Scientist: What is the target?

Colleague: An M43 family zinc metalloprotease from Flavobacteriaceae, possibly just one domain of it. The site spans an exposed strand edge and the neighboring helices and loops. All structures and binding outcomes here are computed, not measured.

Scientist: Here is the target sequence: TRDAMKKTKQGGLNPTSPDTKLNLWACTIGGGILGYAQFPGGSSSTDGVVIDSKYFGLSGQGAYPYNLGRTATHEVGHWMNLRHIWGDATCGSDLVSDTPVHNTANYGVPAYPHYSTCSGAPVEMTMNYMDYTDDRGMYMFSTGQKSRMDAVFAVGGVRASFRL

And the starting minibinder, 64 residues long: MKVFKTTFTYSEIKRFYDRLVLDPELALEPPEGMSPERRKEFLRRKAEIAAVVEEFQKLAEERQ

In silico complex, binder last:
Amino acid sequence: TRDAMKKTKQGGLNPTSPDTKLNLWACTIGGGILGYAQFPGGSSSTDGVVIDSKYFGLSGQGAYPYNLGRTATHEVGHWMNLRHIWGDATCGSDLVSDTPVHNTANYGVPAYPHYSTCSGAPVEMTMNYMDYTDDRGMYMFSTGQKSRMDAVFAVGGVRASFRL
Amino acid sequence: MKVFKTTFTYSEIKRFYDRLVLDPELALEPPEGMSPERRKEFLRRKAEIAAVVEEFQKLAEERQ
């Protein structure tokens, strides 16, 4: 079933201390999926991130252009409550004020500057970890994204238990 | 099924992810418009961030 890698009874490995530790599974996922994450607020029994073994690790693994470990970086961003930078809609919101509005996912490594088709034609942050840009073109989270990630661990936050 | 799993503490998550932040002003400036001093700082930060991602991956692999 879905999440079988997270269940010892299905040949996987149960999470370890999921209320206080990030669990990261590496295995074959299938279906063209590079990785996935559970957002804050779900069951502890399935909490964490899963990275397909092909895309986990560093250069020389035959996983080009997703061969520099950024899939894990991206999924841990979701685990800390970040959305895709384009908001999963045309000109959607990622609920972060210092990221520009993107009209859709970016792939490859777009020529820079890359302009959105959204109102005001802002320059898109195509090098952001929460886009779909090739690994070699990804190298930052914004300050606003950091604030959003930090908030999940704050007092009263969904992952406040991780600070114990 | 061949499954590997590792864990990270809060302190480790913060140690890595706080260092992956770049000021949008620095990241979004067109390269041809950068002063030599700003370009040097940008390239240094980009390399530093790449090294952090590598450090995270190596730690995860060591804990398999």

Step one makes the mutations M1Q and Y17F. Binder M1 touches target A4 and M5, while Y17, in the first helix, meets target T73, V76, M80 and F141. Is it true that predicted binding is unaffected?

Colleague: No, it rises, making this the parent sequence for the next step. Q1 hydrogen-bonds to the backbone of target T28, and F17 keeps the same neighbors without its hydroxyl. Either change could be responsible.

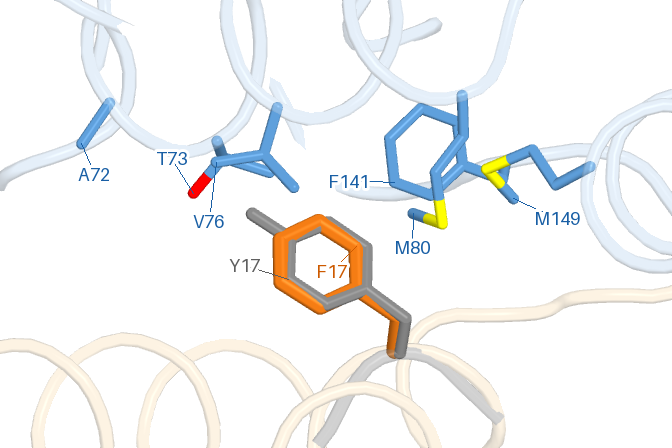
Y17F beside target T73, V76, M80 and F141, with the old side chain gray, the new one orange and target residues blue. Throughout, dashed lines are the polar contacts of just the one model drawn; only those that persist from model to model count as bonds in the text.

Scientist: Binder F8 pairs its backbone with target L22 and leans against it, and K14 forms a salt bridge with target D150. With F8T and K14N, is modelled binding tightened or loosened?

Colleague: Loosened greatly, so both are dropped. T8 keeps the pairing and reaches target Y64, while N14 hydrogen-bonds to target K146, but the binder shifts. Losing the ring, the salt bridge or both may explain it.

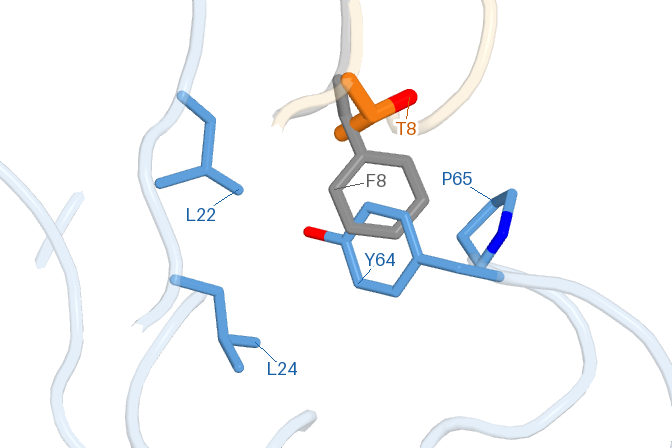
F8T with target L22, L24, Y64 and P65.

Scientist: T6, in the binder's strand, lies against target L24 and pairs with its backbone. Does T6Y weaken predicted binding?

Colleague: Yes, severely, and it is discarded. Y6 keeps the pairing and adds target F56, but binder T7 loses target N23. Perhaps the ring crowds a spot better suited to a small, strand-favoring threonine.

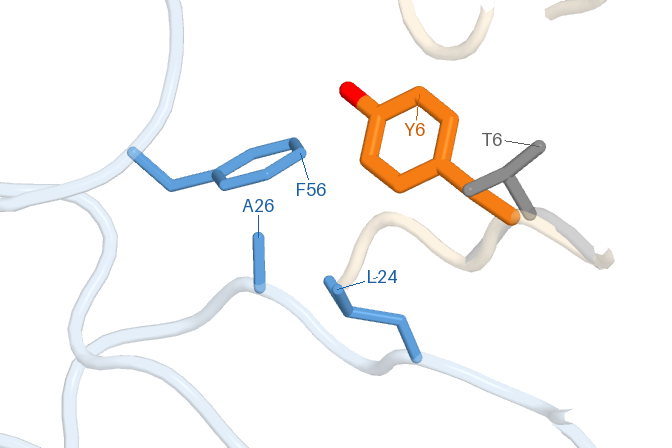
T6Y with target L24, A26 and F56.

Scientist: The binder's own L22, in a loop, touches target M140 and makes a backbone hydrogen bond with F141. Quick sanity check on L22Y: predicted gain, loss, or wash?

Colleague: Loss, so leucine stays. Tyrosine keeps both contacts, which leaves the cause unclear, though a rigid ring may fit less comfortably.

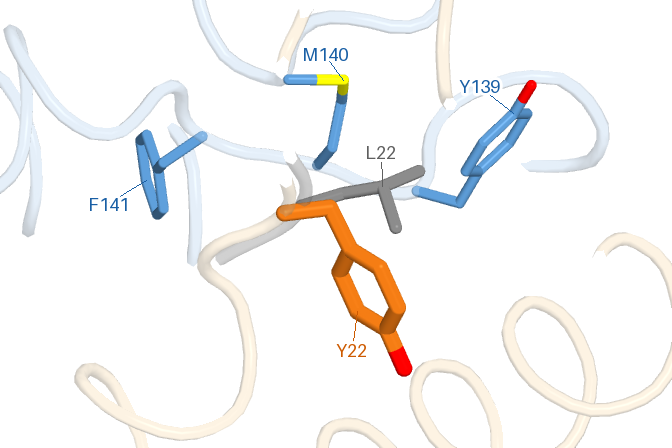
L22Y with target Y139, M140 and F141.

Scientist: Next are Y10D and V21L. Binder Y10 rests on target F153, F162 and R163, hydrogen-bonding to the arginine, and V21 touches target K146. Would predicted binding be unaffected?

Colleague: No, it drops sharply, and neither is kept. D10 loses R163, while L21 adds target F141. I suspect the cost of putting a charge against two phenylalanines, but the mutations aren't separated.

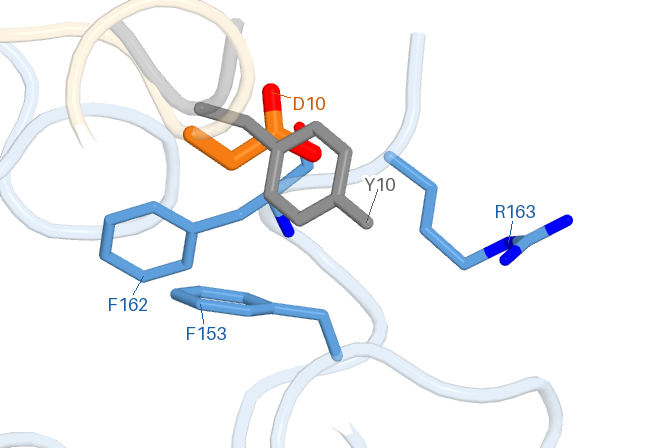
Y10D with target F153, F162 and R163.

Scientist: Binder F4 pairs its backbone with target A26. L20 does so with target F141, and also touches Y129. Do F4Y and L20M tighten or loosen modelled binding?

Colleague: They tighten it, and both enter the parent sequence. Each keeps its partners, and binder L22 picks up target Y139. Flexible methionine may settle better against the aromatic rings, but the contacts don't show which mutation helps.

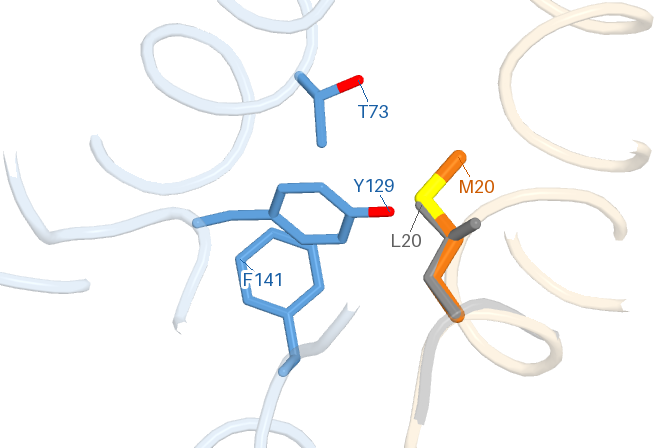
L20M with target T73, Y129 and F141.

Scientist: Q64, at the binder's C-terminus, touches target F56. Does Q64L weaken predicted binding?

Colleague: No, it looks unaffected, and glutamine stays. Leucine also reaches target L24, but extra hydrophobic contact at a presumably mobile chain end may be worth little.

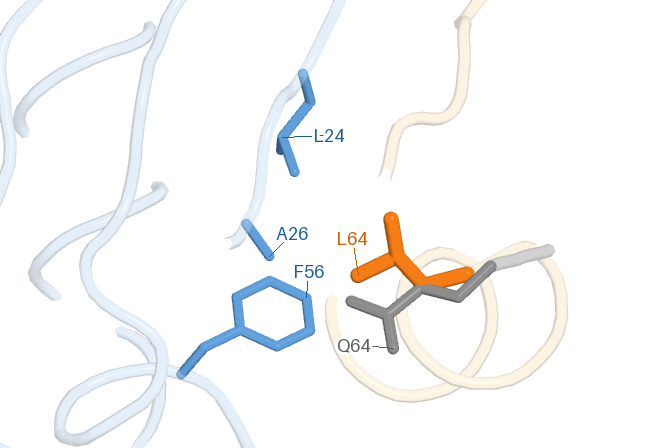
Q64L with target L24, A26 and F56.

Scientist: Binder K2 only grazes target A26 and C27, and E61, in the third helix, touches target G57. K2R with E61R: predicted gain, loss, or wash?

Colleague: Wash, so the parent sequence stands. R2 skims target residues 26 to 28, and R61 skims 56 to 58. Neither seems to find a firm partner.

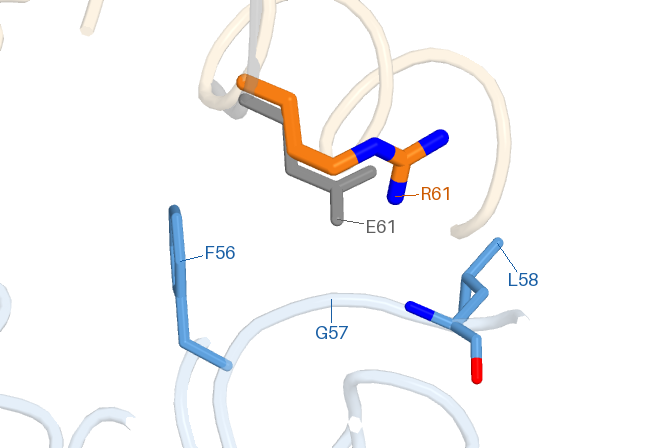
E61R with target F56, G57 and L58.

Scientist: Binder K58 lies against target L58. Is it true that K58R leaves predicted binding unaffected?

Colleague: Yes, essentially, and it isn't adopted. Arginine makes no lasting target contact, suggesting that the lysine's contact contributes little.

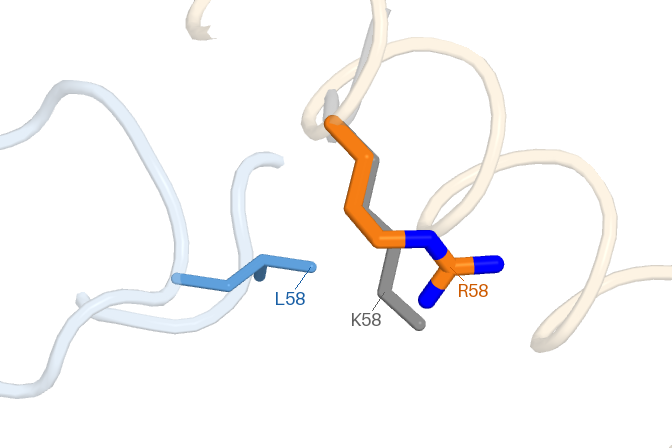
K58R with target L58.

Scientist: V53, in the binder's third helix, touches target R70. With V53D, is modelled binding tightened or loosened?

Colleague: Tightened, and D53 joins the parent sequence. It forms a salt bridge with R70 and hydrogen bonds with target T73 and Y129. Binder Q57 now bonds to T73 as well. The carboxylate seems to satisfy a cluster of donors that valine could only sit beside.

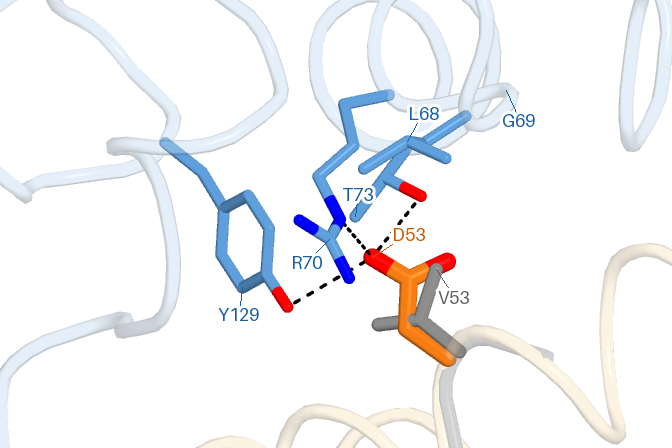
V53D with target R70, T73 and Y129.

Scientist: Binder P24, in the second helix, touches target D98, M125 and S142, and I49 touches target Y129. Do P24D and I49V weaken predicted binding?

Colleague: Yes, so both are left out. D24 loses proline's packing and puts a negative charge near D98, while V49 keeps Y129 and adds target Y139. Repulsion is a plausible cause, though valine may contribute.

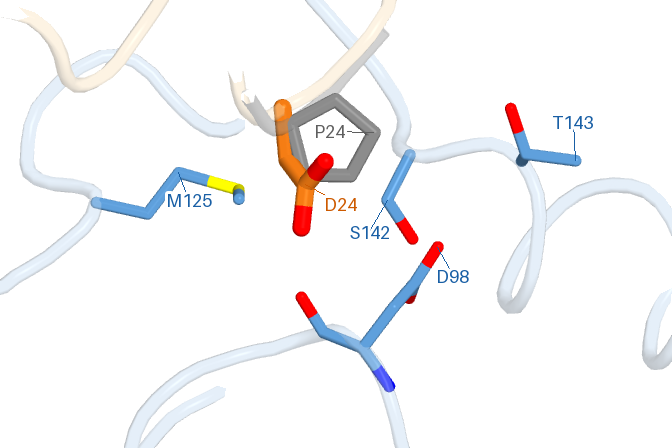
P24D with target D98, M125 and S142.

Scientist: Binder Y4 pairs with target A26. E61 now touches target F56 and G57 and hydrogen-bonds to the L58 backbone. Quick check on Y4R with E61R: predicted gain, loss, or wash?

Colleague: Wash, and neither is retained. R4 keeps the pairing, and R61 bonds to the F56 backbone instead. Position 4 binds through its main chain, which may explain the tolerance.

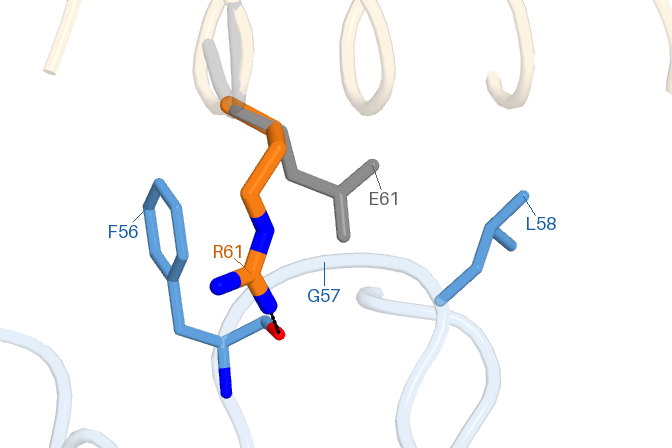
E61R with target F56, G57 and L58.

Scientist: Binder L22 still meets target M140 and F141, and E54 touches target L58. Would L22M and E54D leave predicted binding unaffected?

Colleague: Yes, essentially, so the parent sequence holds. M22 adds target Y139, and D54 gains a salt bridge with target R70. That arginine already pairs with binder D53, so a second acid may add little.

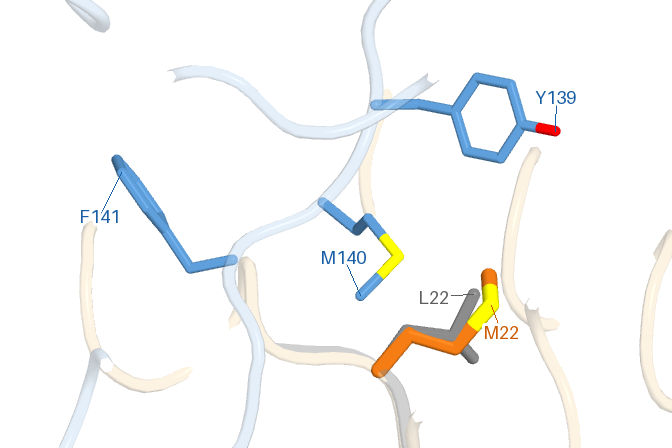
L22M with target Y139, M140 and F141.

Scientist: Binder F17 sits among target T73, V76, M80 and F141, and P24 meets target D98, M125 and S142. With F17N and P24R, is modelled binding tightened or loosened?

Colleague: Seemingly neither, and they aren't carried forward. N17 touches only target F141 and M149, while R24 hydrogen-bonds to the D98 backbone. A gain might offset a loss, or the ring may matter less than its contacts suggest.

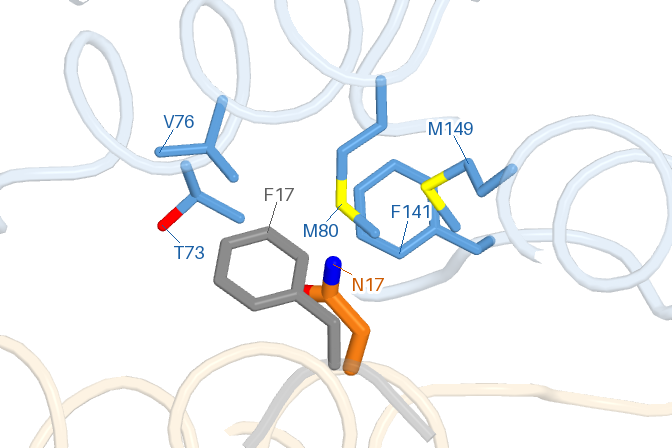
F17N with target T73, V76, M80, F141 and M149.

Scientist: Now T7L with E61R. Binder T7 touches target T16, K21 and N23, and E61 lies along target residues 56 to 58. Does the pair weaken predicted binding?

Colleague: No, it looks unaffected, and nothing is adopted. L7 gives up K21, and R61 again bonds to the F56 backbone. Binder Q1 also loses target T28, so that contact may be dispensable.

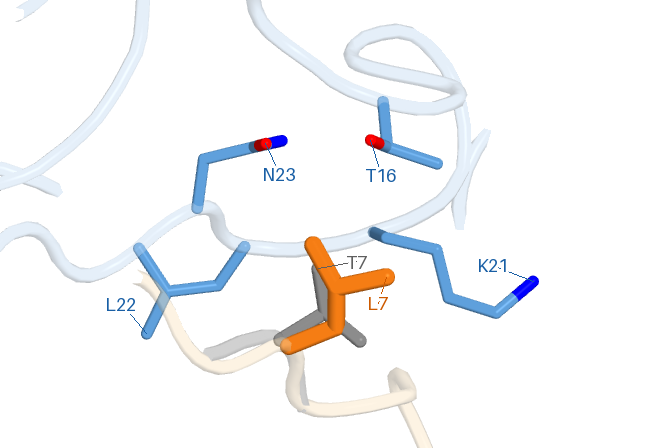
T7L with target T16, K21 and N23.

Scientist: Binder D18 touches target K146 but also sits near the like-charged D150. D18N: predicted gain, loss, or wash?

Colleague: Wash, so aspartate stays. Asparagine still touches K146. Removing the charge may give up about as much attraction as it relieves repulsion.

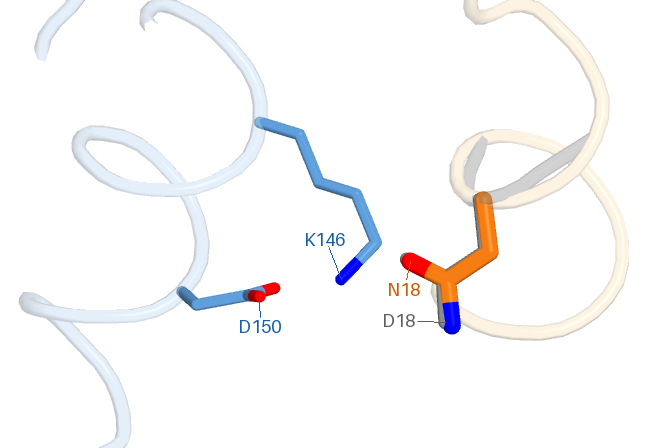
D18N with target K146 and D150.

Scientist: Binder M20 and L22 both make backbone hydrogen bonds with target F141, and they touch target Y129 and M140 respectively. Is it true that M20F and L22P leave predicted binding unaffected?

Colleague: No, it falls steeply, and both are rejected. F20 keeps its bond and adds target T73, but P22 loses its bond, and binder P24 and L28 shed contacts. Proline has no amide hydrogen to donate, making it the likelier cause, though F20 isn't cleared.

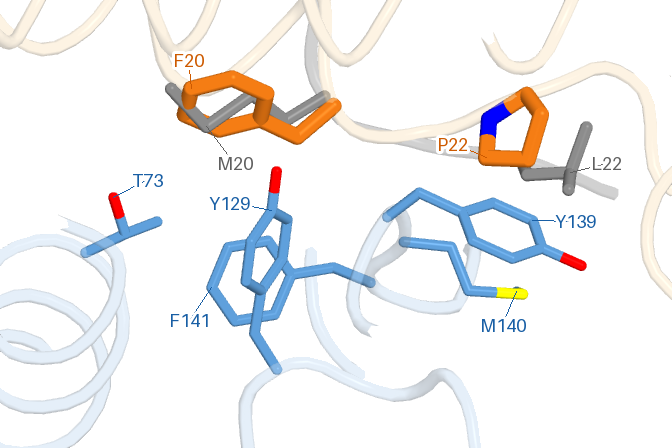
M20F and L22P with target Y129, M140 and F141.

Scientist: Binder V3 nestles among target M5, G12, L13 and C27, and E54 touches target L58. Do V3A and E54P tighten or loosen modelled binding?

Colleague: They loosen it, so neither stays. A3 only brushes target L13, A26 and C27, and P54 hardly reaches L58. Alanine probably underfills the hollow, and proline may distort the third helix, so either could be to blame.

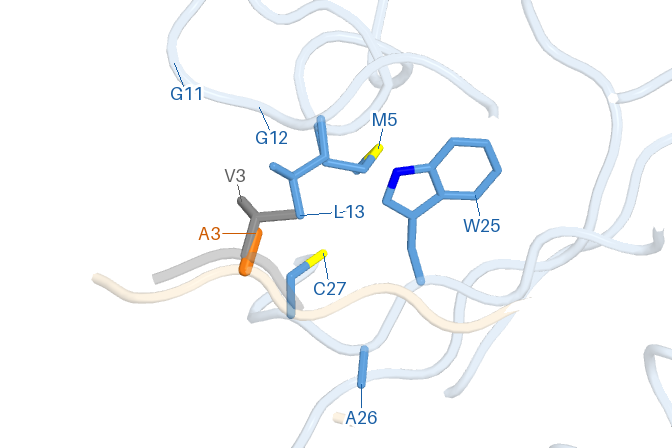
V3A with target M5, G12, L13 and C27.

Scientist: Binder D53 has its salt bridge with target R70 and hydrogen bonds with T73 and Y129. Does D53L weaken predicted binding?

Colleague: Yes, and aspartate remains. Leucine touches R70 and Y129 but makes none of those bonds. With valine and leucine both behind aspartate, this spot appears to reward polar partners over hydrophobic bulk.

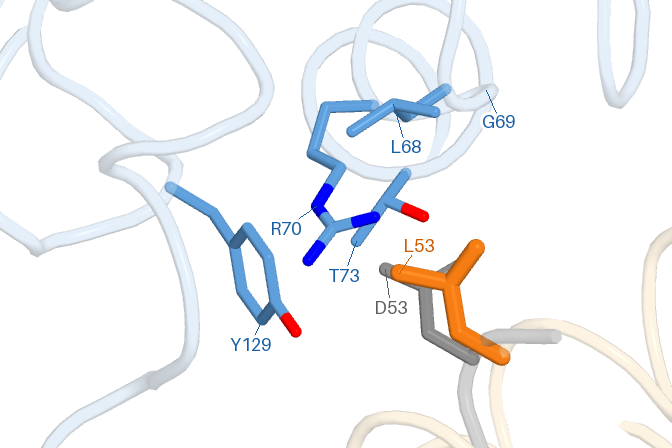
D53L with target R70, T73 and Y129.

Scientist: Which design comes out best overall?

Colleague: The one carrying M1Q, F4Y, Y17F, L20M and V53D. It is predicted to bind far better than the start, with a confidently modelled interface: QKVYKTTFTYSEIKRFFDRMVLDPELALEPPEGMSPERRKEFLRRKAEIAAVDEEFQKLAEERQ

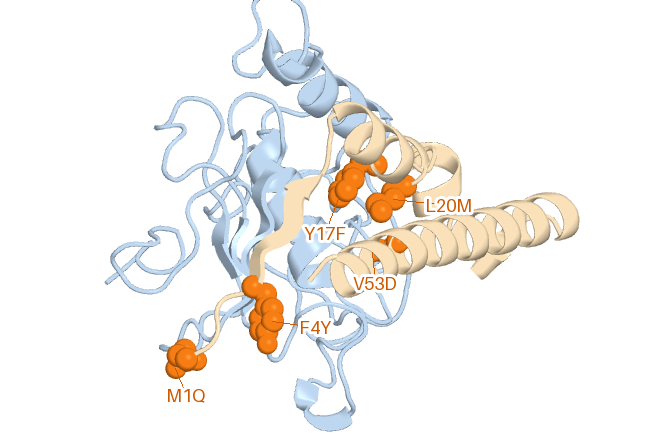
The final complex, with the target pale blue, the binder pale orange and side chains that differ from the start as orange spheres.

Scientist: So what does this target want from a binder?

Colleague: The predictions favor a strand that pairs binder positions 4, 6 and 8 with target A26, L24 and L22, plus a loop whose positions 20 and 22 bond to the backbone of target F141. Position 6 prefers threonine to tyrosine, and position 22 suits leucine or methionine. The clearest side-chain preference is aspartate at 53, facing target R70, T73 and Y129.

On evidence from paired mutations, they also favor keeping valine at 3, aromatic rings at 8 and 10, lysine at 14 near target D150, and methionine at 20. Binder positions 2, 4, 7, 18, 58, 61 and 64 look tolerant of the substitutions tried.

They argue against tyrosine at 6 or 22 and hydrophobic residues at 53. More tentatively, avoid acids at 10 or 24 and proline at 22 or 54. Added contacts alone don't reliably improve predicted binding.